Client: A loop tryptophan sits in the site I'm studying, on the LCCL domain of mouse cysteine-rich secretory protein LCCL domain-containing 2.

The target is: TETAVDCHATVAQLCPFEKPATHCPRIQCPARCGEEPSYWAPVYGTNIYADTSSICKAAVHAGVIVDEVGGYADVMPVDKKKSYVGSLRNGVQSESLNTPQNGN

My starting nanobody is: QLQLVESGGGLVQAGGSMRLSCAASGTITNARAGWHRQAPGKQRELVARILYETTMYDDSVKGRFTISRDNTKNTVYLQMNSLKVEDTAVYYCAALSPIREPGKIRFKPYWGQGTQVTVSS

Co-folded model of the target and the binder:
Amino acid sequence: TETAVDCHATVAQLCPFEKPATHCPRIQCPARCGEEPSYWAPVYGTNIYADTSSICKAAVHAGVIVDEVGGYADVMPVDKKKSYVGSLRNGVQSESLNTPQNGN
Amino acid sequence: QLQLVESGGGLVQAGGSMRLSCAASGTITNARAGWHRQAPGKQRELVARILYETTMYDDSVKGRFTISRDNTKNTVYLQMNSLKVEDTAVYYCAALSPIREPGKIRFKPYWGQGTQVTVSS
């Protein structure tokens, strides 16, 4: 089943995980999330994104959906990285992020 | 409907410290939360934002302010150190919280009423 969201939804909020899940529901994104201001819809990273990134805006950044139309994104959760490198792609500026290291 | 109530504001001398609290009427574990401020004659601006472990700060407060969250108390904090006169403003708590509807999830912004912070020289 698919879940429709707005431009603010993040993996961290939608995919249930006390540890990385193997899958999330298929996400239906509205058009024009690439135009959403970054303060409530930030994107962190390039190709691999922090789970606090806007799913739909990250999908535009990655080229998974066309901003003018929206579309579906399949989220594949992966282990958290120590850092994420921002870039400008497909009209979306993503940000760099360094994550705190939990006691490992 | 989520309600946010700020507290902890007041008068403080420059160089001092103050901690603001934002108590939520319901769980905010899944909410992106933040503090904004509005100085007299200026537009409201983002000060700090938190979602789980991810934080962001405006450059003007980086290194001096710390946002944190206590999920057991449904409360978001803003620790403000090394305060300057230009930090004088009304500080607002905000949260962007999920609302479940049939077949979709939306995120709705909620705002507190504000708390005055005045930094005297």

Consultant: That is target Trp40, contacted by binder Arg32, Arg49, Ala94 and Leu96. The binder's CDR3 also pairs with the target's N-terminal strand. Numbering runs sequentially along each chain, without an antibody scheme. All structures and outcomes here are computed rather than measured.

Client: What's your verdict on A31S with A94V: a help, a hindrance, or neither?

Consultant: A large predicted hindrance. Binder Ala31, in CDR1, only grazes target Gln13, while Ala94, in CDR3, rests against target Trp40. The candidate has no reliable pose. Branched valine may crowd the tryptophan, but the mutations can't be separated.

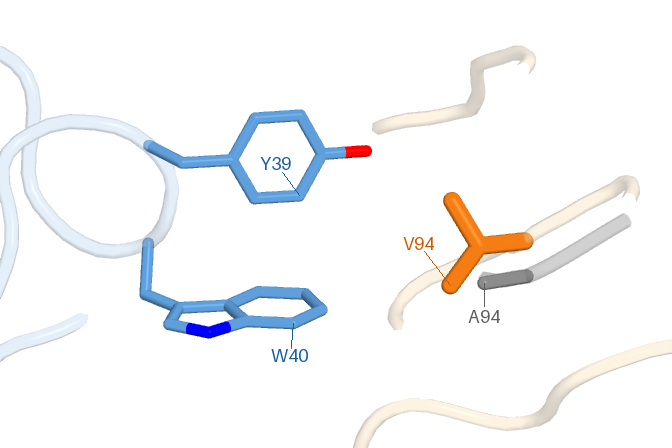
A94V beside target Tyr39 and Trp40, with the old side chain gray, the new one orange and target residues blue. Only one of the repeated predictions is pictured each time, with dashes for its possible hydrogen bonds; the text counts only contacts that most of the models share.

Client: Evaluate the effect of R32F with Y52V on affinity.

Consultant: Predicted affinity probably decreases. Binder Arg32 hydrogen-bonds to the backbone of target Trp40 and Thr52; phenylalanine cannot, though it lies against Tyr39, Trp40 and Pro42. In CDR2, shrinking binder Tyr52 trades target Ala12 and Gln13 for Thr52. Binder Asn30 and Leu51 also let go of Gln13.

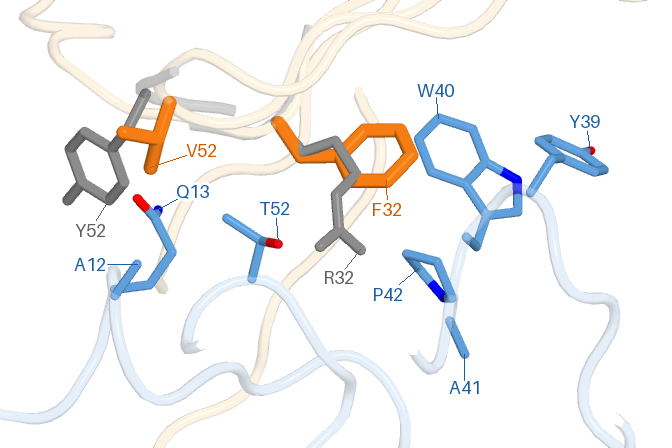
R32F and Y52V with target Ala12, Gln13, Tyr39, Trp40, Pro42 and Thr52.

Client: Before I put T54L with A94I on the order sheet, does it hurt binding?

Consultant: Yes, predicted binding suffers badly. Binder Thr54, in CDR2, sits among target Tyr44, Thr52 and Leu97 and hydrogen-bonds to Thr52. Leucine lacks that hydroxyl, while isoleucine adds bulk beside target Trp40. Either could matter, but the new contacts are too uncertain to read.

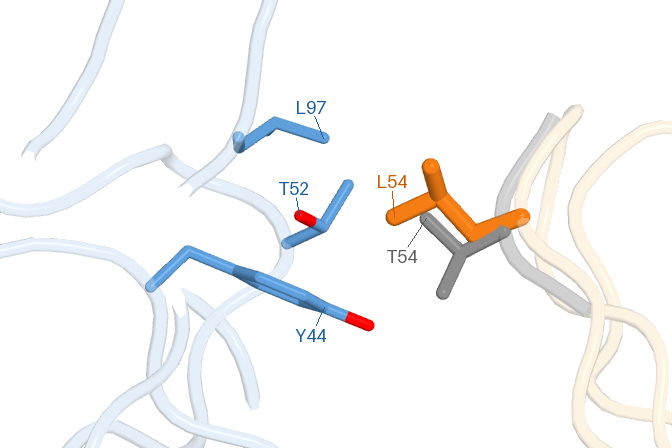
T54L near target Tyr44, Thr52 and Leu97, with the old binder laid onto the new pose.

Client: Is A33Q a help, a hindrance, or neither?

Consultant: A major hindrance, as modelled. Binder Ala33, in CDR1, just brushes target Trp40. With glutamine, no dependable complex emerges, so I can only infer that a long polar side chain fits poorly there.

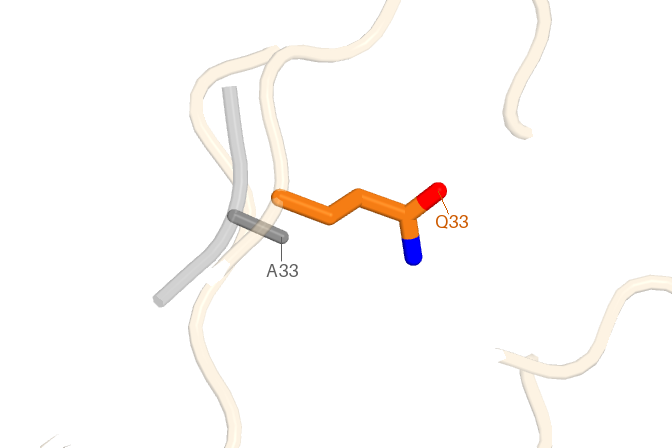
A33Q, with no target residue close enough to be drawn.

Client: How does K104V affect affinity?

Consultant: Computed affinity decreases sharply. Binder Lys104 touches target Ala4, and its CDR3 neighbours both form backbone hydrogen bonds to that residue. The candidate cannot be placed with confidence. Valine might alter the loop's shape, but lysine's modest contact doesn't explain so large a drop.

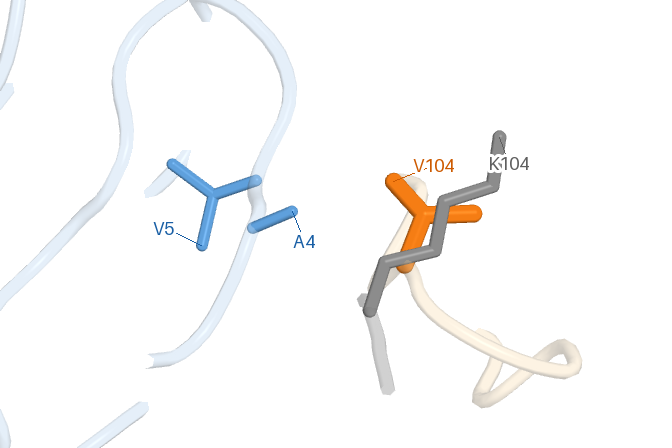
K104V beside target Ala4 and Val5.

Client: Would Y52G with I105V hurt binding?

Consultant: Yes, binding is expected to suffer. Binder Tyr52 covers target Ala12 and Gln13, and binder Ile105 reaches target Thr3 and Leu14. Both mutations remove packing surface, and glycine may loosen CDR2, though there is no trustworthy pose to check. The starting design remains the running best.

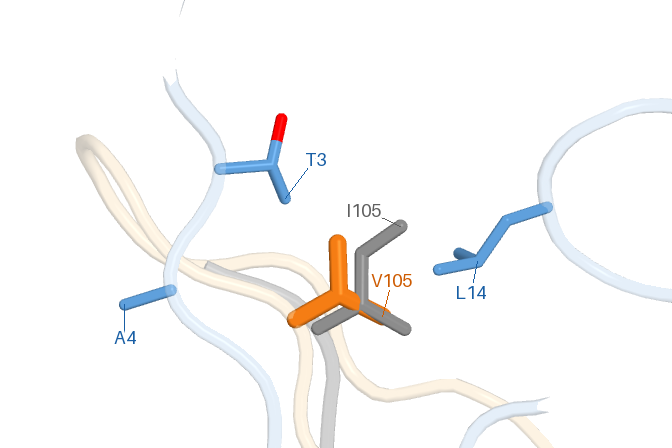
I105V with target Thr3, Ala4 and Leu14.

Client: Could you give me your verdict on L51F with F107H?

Consultant: A predicted help. In CDR3, binder His107 keeps phenylalanine's packing and its backbone bond to target Asp6, while adding hydrogen bonds to Asp6 and Gln13. A ring with polar nitrogens plausibly suits that polar patch. In CDR2, binder Phe51 keeps target Thr52 and exchanges Thr10 and Gln13 for Pro42. Neither mutation earns sole credit, and both enter the running best.

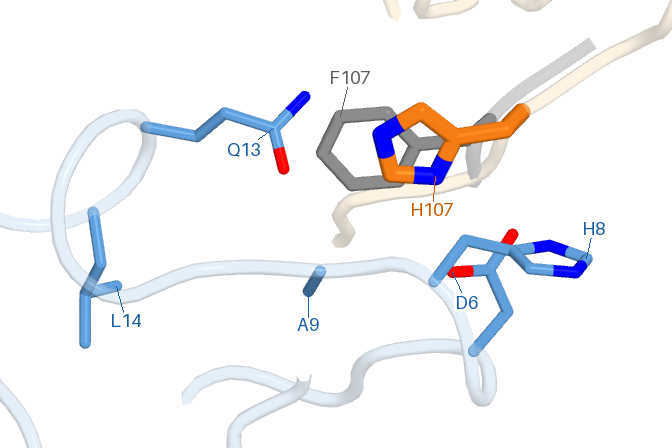
F107H among target Asp6, His8, Ala9, Gln13 and Leu14.

Client: Evaluate I105V alone on that background.

Consultant: Modelled affinity decreases. Binder Ile105 nestles against target Thr3, Val5 and Leu14. Valine preserves the backbone bonds to target Ala4 and Asp6 but loses that packing, suggesting that this position needs side-chain reach as well as strand pairing.

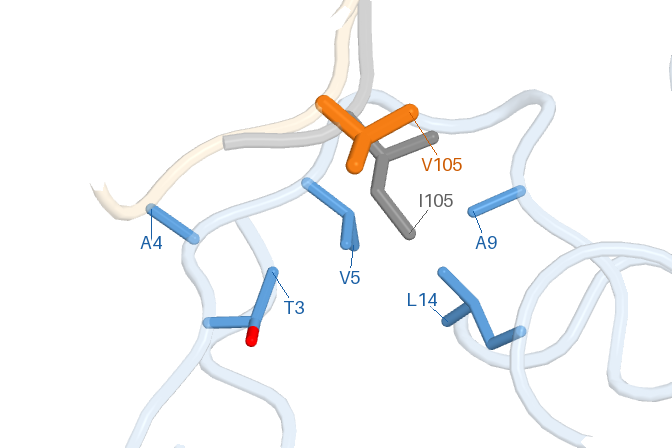
I105V with target Thr3, Ala4, Val5, Ala9 and Leu14.

Client: Before I order R32H with M56K, does it hurt binding?

Consultant: Yes, predicted binding suffers. Binder Arg32 now hydrogen-bonds to target Gln13 and the backbone of His8 and Trp40; histidine retains only packing against Trp40. In CDR2, replacing binder Met56 gives up target Ser38 and Tyr39 for a lysine salt bridge to Glu95. That charge pair apparently doesn't repay the combined losses.

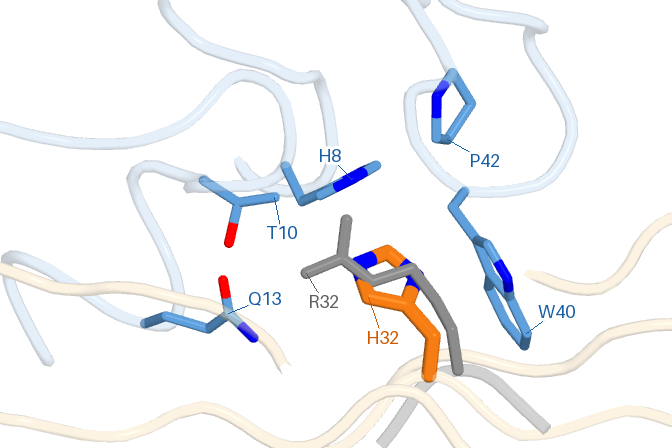
R32H near target His8, Thr10, Gln13, Trp40 and Pro42.

Client: E53D with P109E: help, hindrance, or neither?

Consultant: A help, by prediction. Binder Pro109, in CDR3, hardly reaches target Trp40, whereas glutamate lies against it and forms a hydrogen bond, plausibly accepting from the indole NH. In CDR2, shortening binder Glu53 loses target Pro100 and leaves no stable contact. The tryptophan bond is the more obvious explanation, but it isn't isolated. Both mutations join the running best.

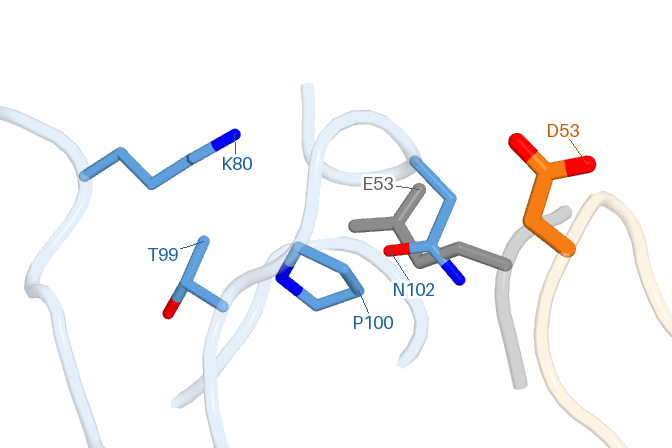
E53D with target Lys80, Thr99, Pro100 and Asn102.

Client: What does I105V do to affinity now?

Consultant: Computed affinity probably decreases. Valine keeps the backbone bonds and touches target Val5, Ala9 and Leu14, but isoleucine also reaches Thr3 and Gln13. Its extra carbon again seems useful, so binder Ile105 stays.

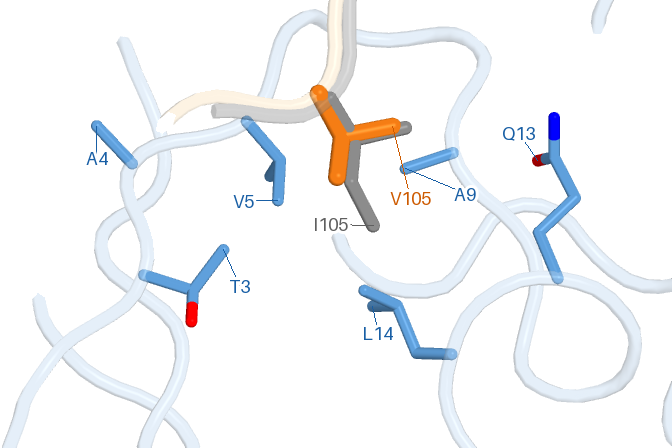
I105V among target Thr3, Val5, Ala9, Gln13 and Leu14.

Client: If I order R32P with M56K, does binding suffer?

Consultant: Yes, it is predicted to. Proline touches target Trp40 but cannot donate arginine's hydrogen bonds to the His8 and Trp40 backbone. Binder Lys56 again swaps target Ser38 and Tyr39 for Glu95. Both candidates carrying M56K also change position 32, so its own cost is unknown.

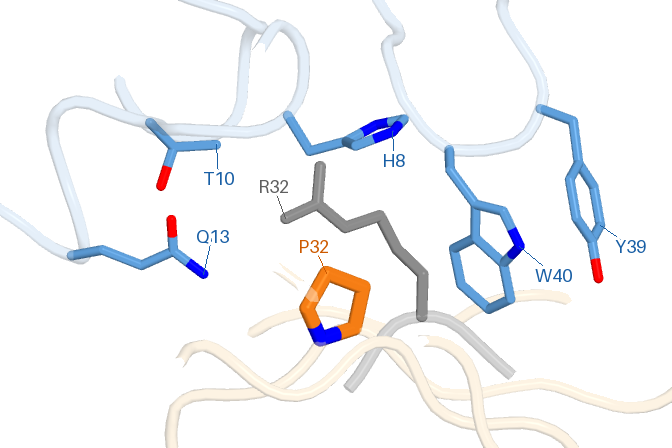
R32P near target His8, Thr10, Gln13, Tyr39 and Trp40.

Client: Your verdict on L96V with H107N?

Consultant: A severe hindrance in the prediction. Binder Leu96, in CDR3, spans target His8 and Trp40, while binder His107 bonds to target Asp6 and Gln13. Valine is shorter, and asparagine offers polarity without a ring. Lost packing is a reasonable guess, although no credible bound arrangement is available to confirm it.

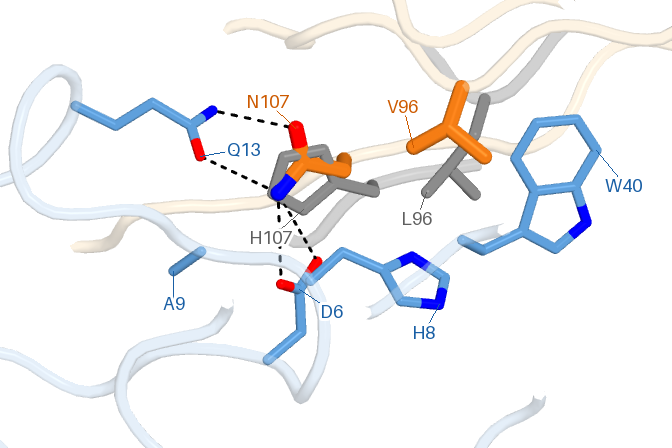
H107N and L96V with target Asp6, His8, Ala9, Gln13 and Trp40.

Client: Evaluate R32F by itself.

Consultant: Predicted affinity increases, making this the running best. Phenylalanine gives up arginine's bonds to the target backbone and settles against Trp40 and Pro42, whose rings plausibly suit an aromatic partner. Binder framework residues Trp35 and His36 gain hydrogen bonds to target Tyr39, and binder Asn30 regains its backbone bond to target Gln13. The earlier probable setback with R32F may therefore reflect Y52V or the different background.

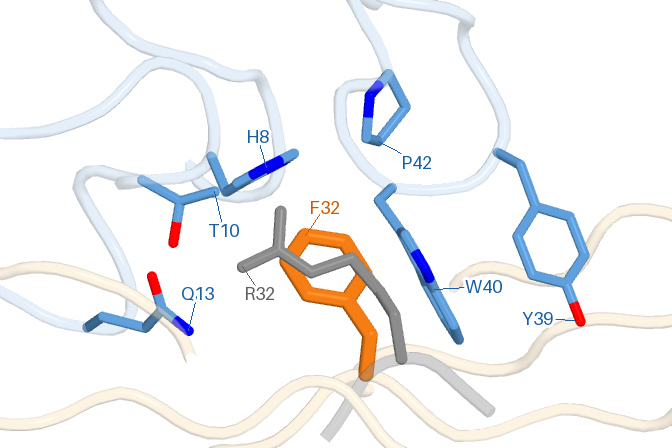
R32F with target His8, Gln13, Tyr39, Trp40 and Pro42.

Client: Before F51N goes on the order sheet, does it hurt binding?

Consultant: Yes, modelled binding suffers greatly. Binder Phe51 now covers target Thr10, Gln13 and Thr52. Asparagine replaces that with a hydrogen bond to the Thr52 backbone, and binder Trp35 and Ala48 lose their backbone bonds to target Tyr39. A broad hydrophobic side chain seems to help seat the wider interface.

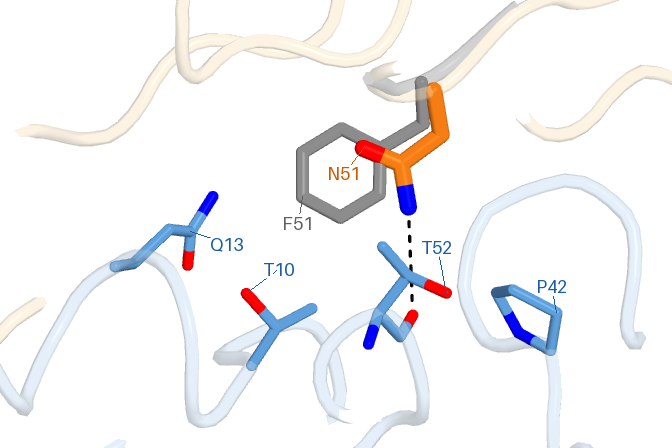
F51N beside target Thr10, Gln13, Pro42 and Thr52.

Client: Is A94I alone a help, a hindrance, or neither?

Consultant: A predicted hindrance. Isoleucine touches target Trp40 just as alanine does, but the same framework backbone bonds to target Tyr39 disappear. Extra bulk may nudge that target loop away, which would also fit the earlier candidates with valine or isoleucine here.

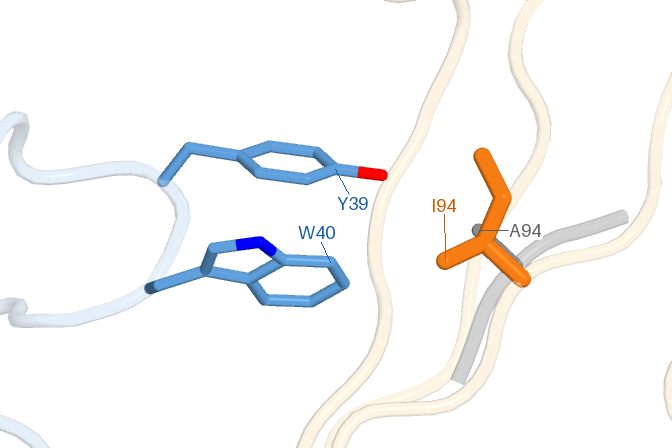
A94I beside target Tyr39 and Trp40.

Client: Which design comes out best overall?

Consultant: The one carrying R32F, L51F, E53D, F107H and P109E. Its predicted binding is far better than the start's, and its interface is modelled with confidence.

Its sequence is: QLQLVESGGGLVQAGGSMRLSCAASGTITNAFAGWHRQAPGKQRELVARIFYDTTMYDDSVKGRFTISRDNTKNTVYLQMNSLKVEDTAVYYCAALSPIREPGKIRHKEYWGQGTQVTVSS

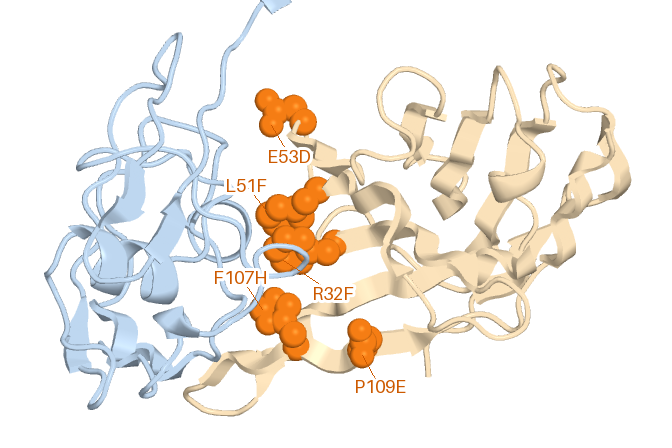
The whole final complex, with the target pale blue, the binder pale orange and side chains that differ from the start as orange spheres.

Client: So what does this target want from a binder?

Consultant: The predictions favor surrounding target Trp40 with an aromatic ring at binder position 32, a small alanine at 94, leucine at 96 and a hydrogen-bond acceptor at 109, while the framework and Arg49 hold target Tyr39. Along the target's N-terminal stretch, they favor CDR3 backbone pairing, isoleucine's reach at binder 105 and a polar ring at 107. In CDR2, they favor a large hydrophobic side chain at 51 and probably tyrosine at 52. Support for the choices at 52, 96, 107 and 109 comes only from paired mutations.

They disfavor enlarging binder Ala94, putting glutamine at 33 or valine at 104, shortening Ile105, and trading Phe51's packing for a small polar side chain.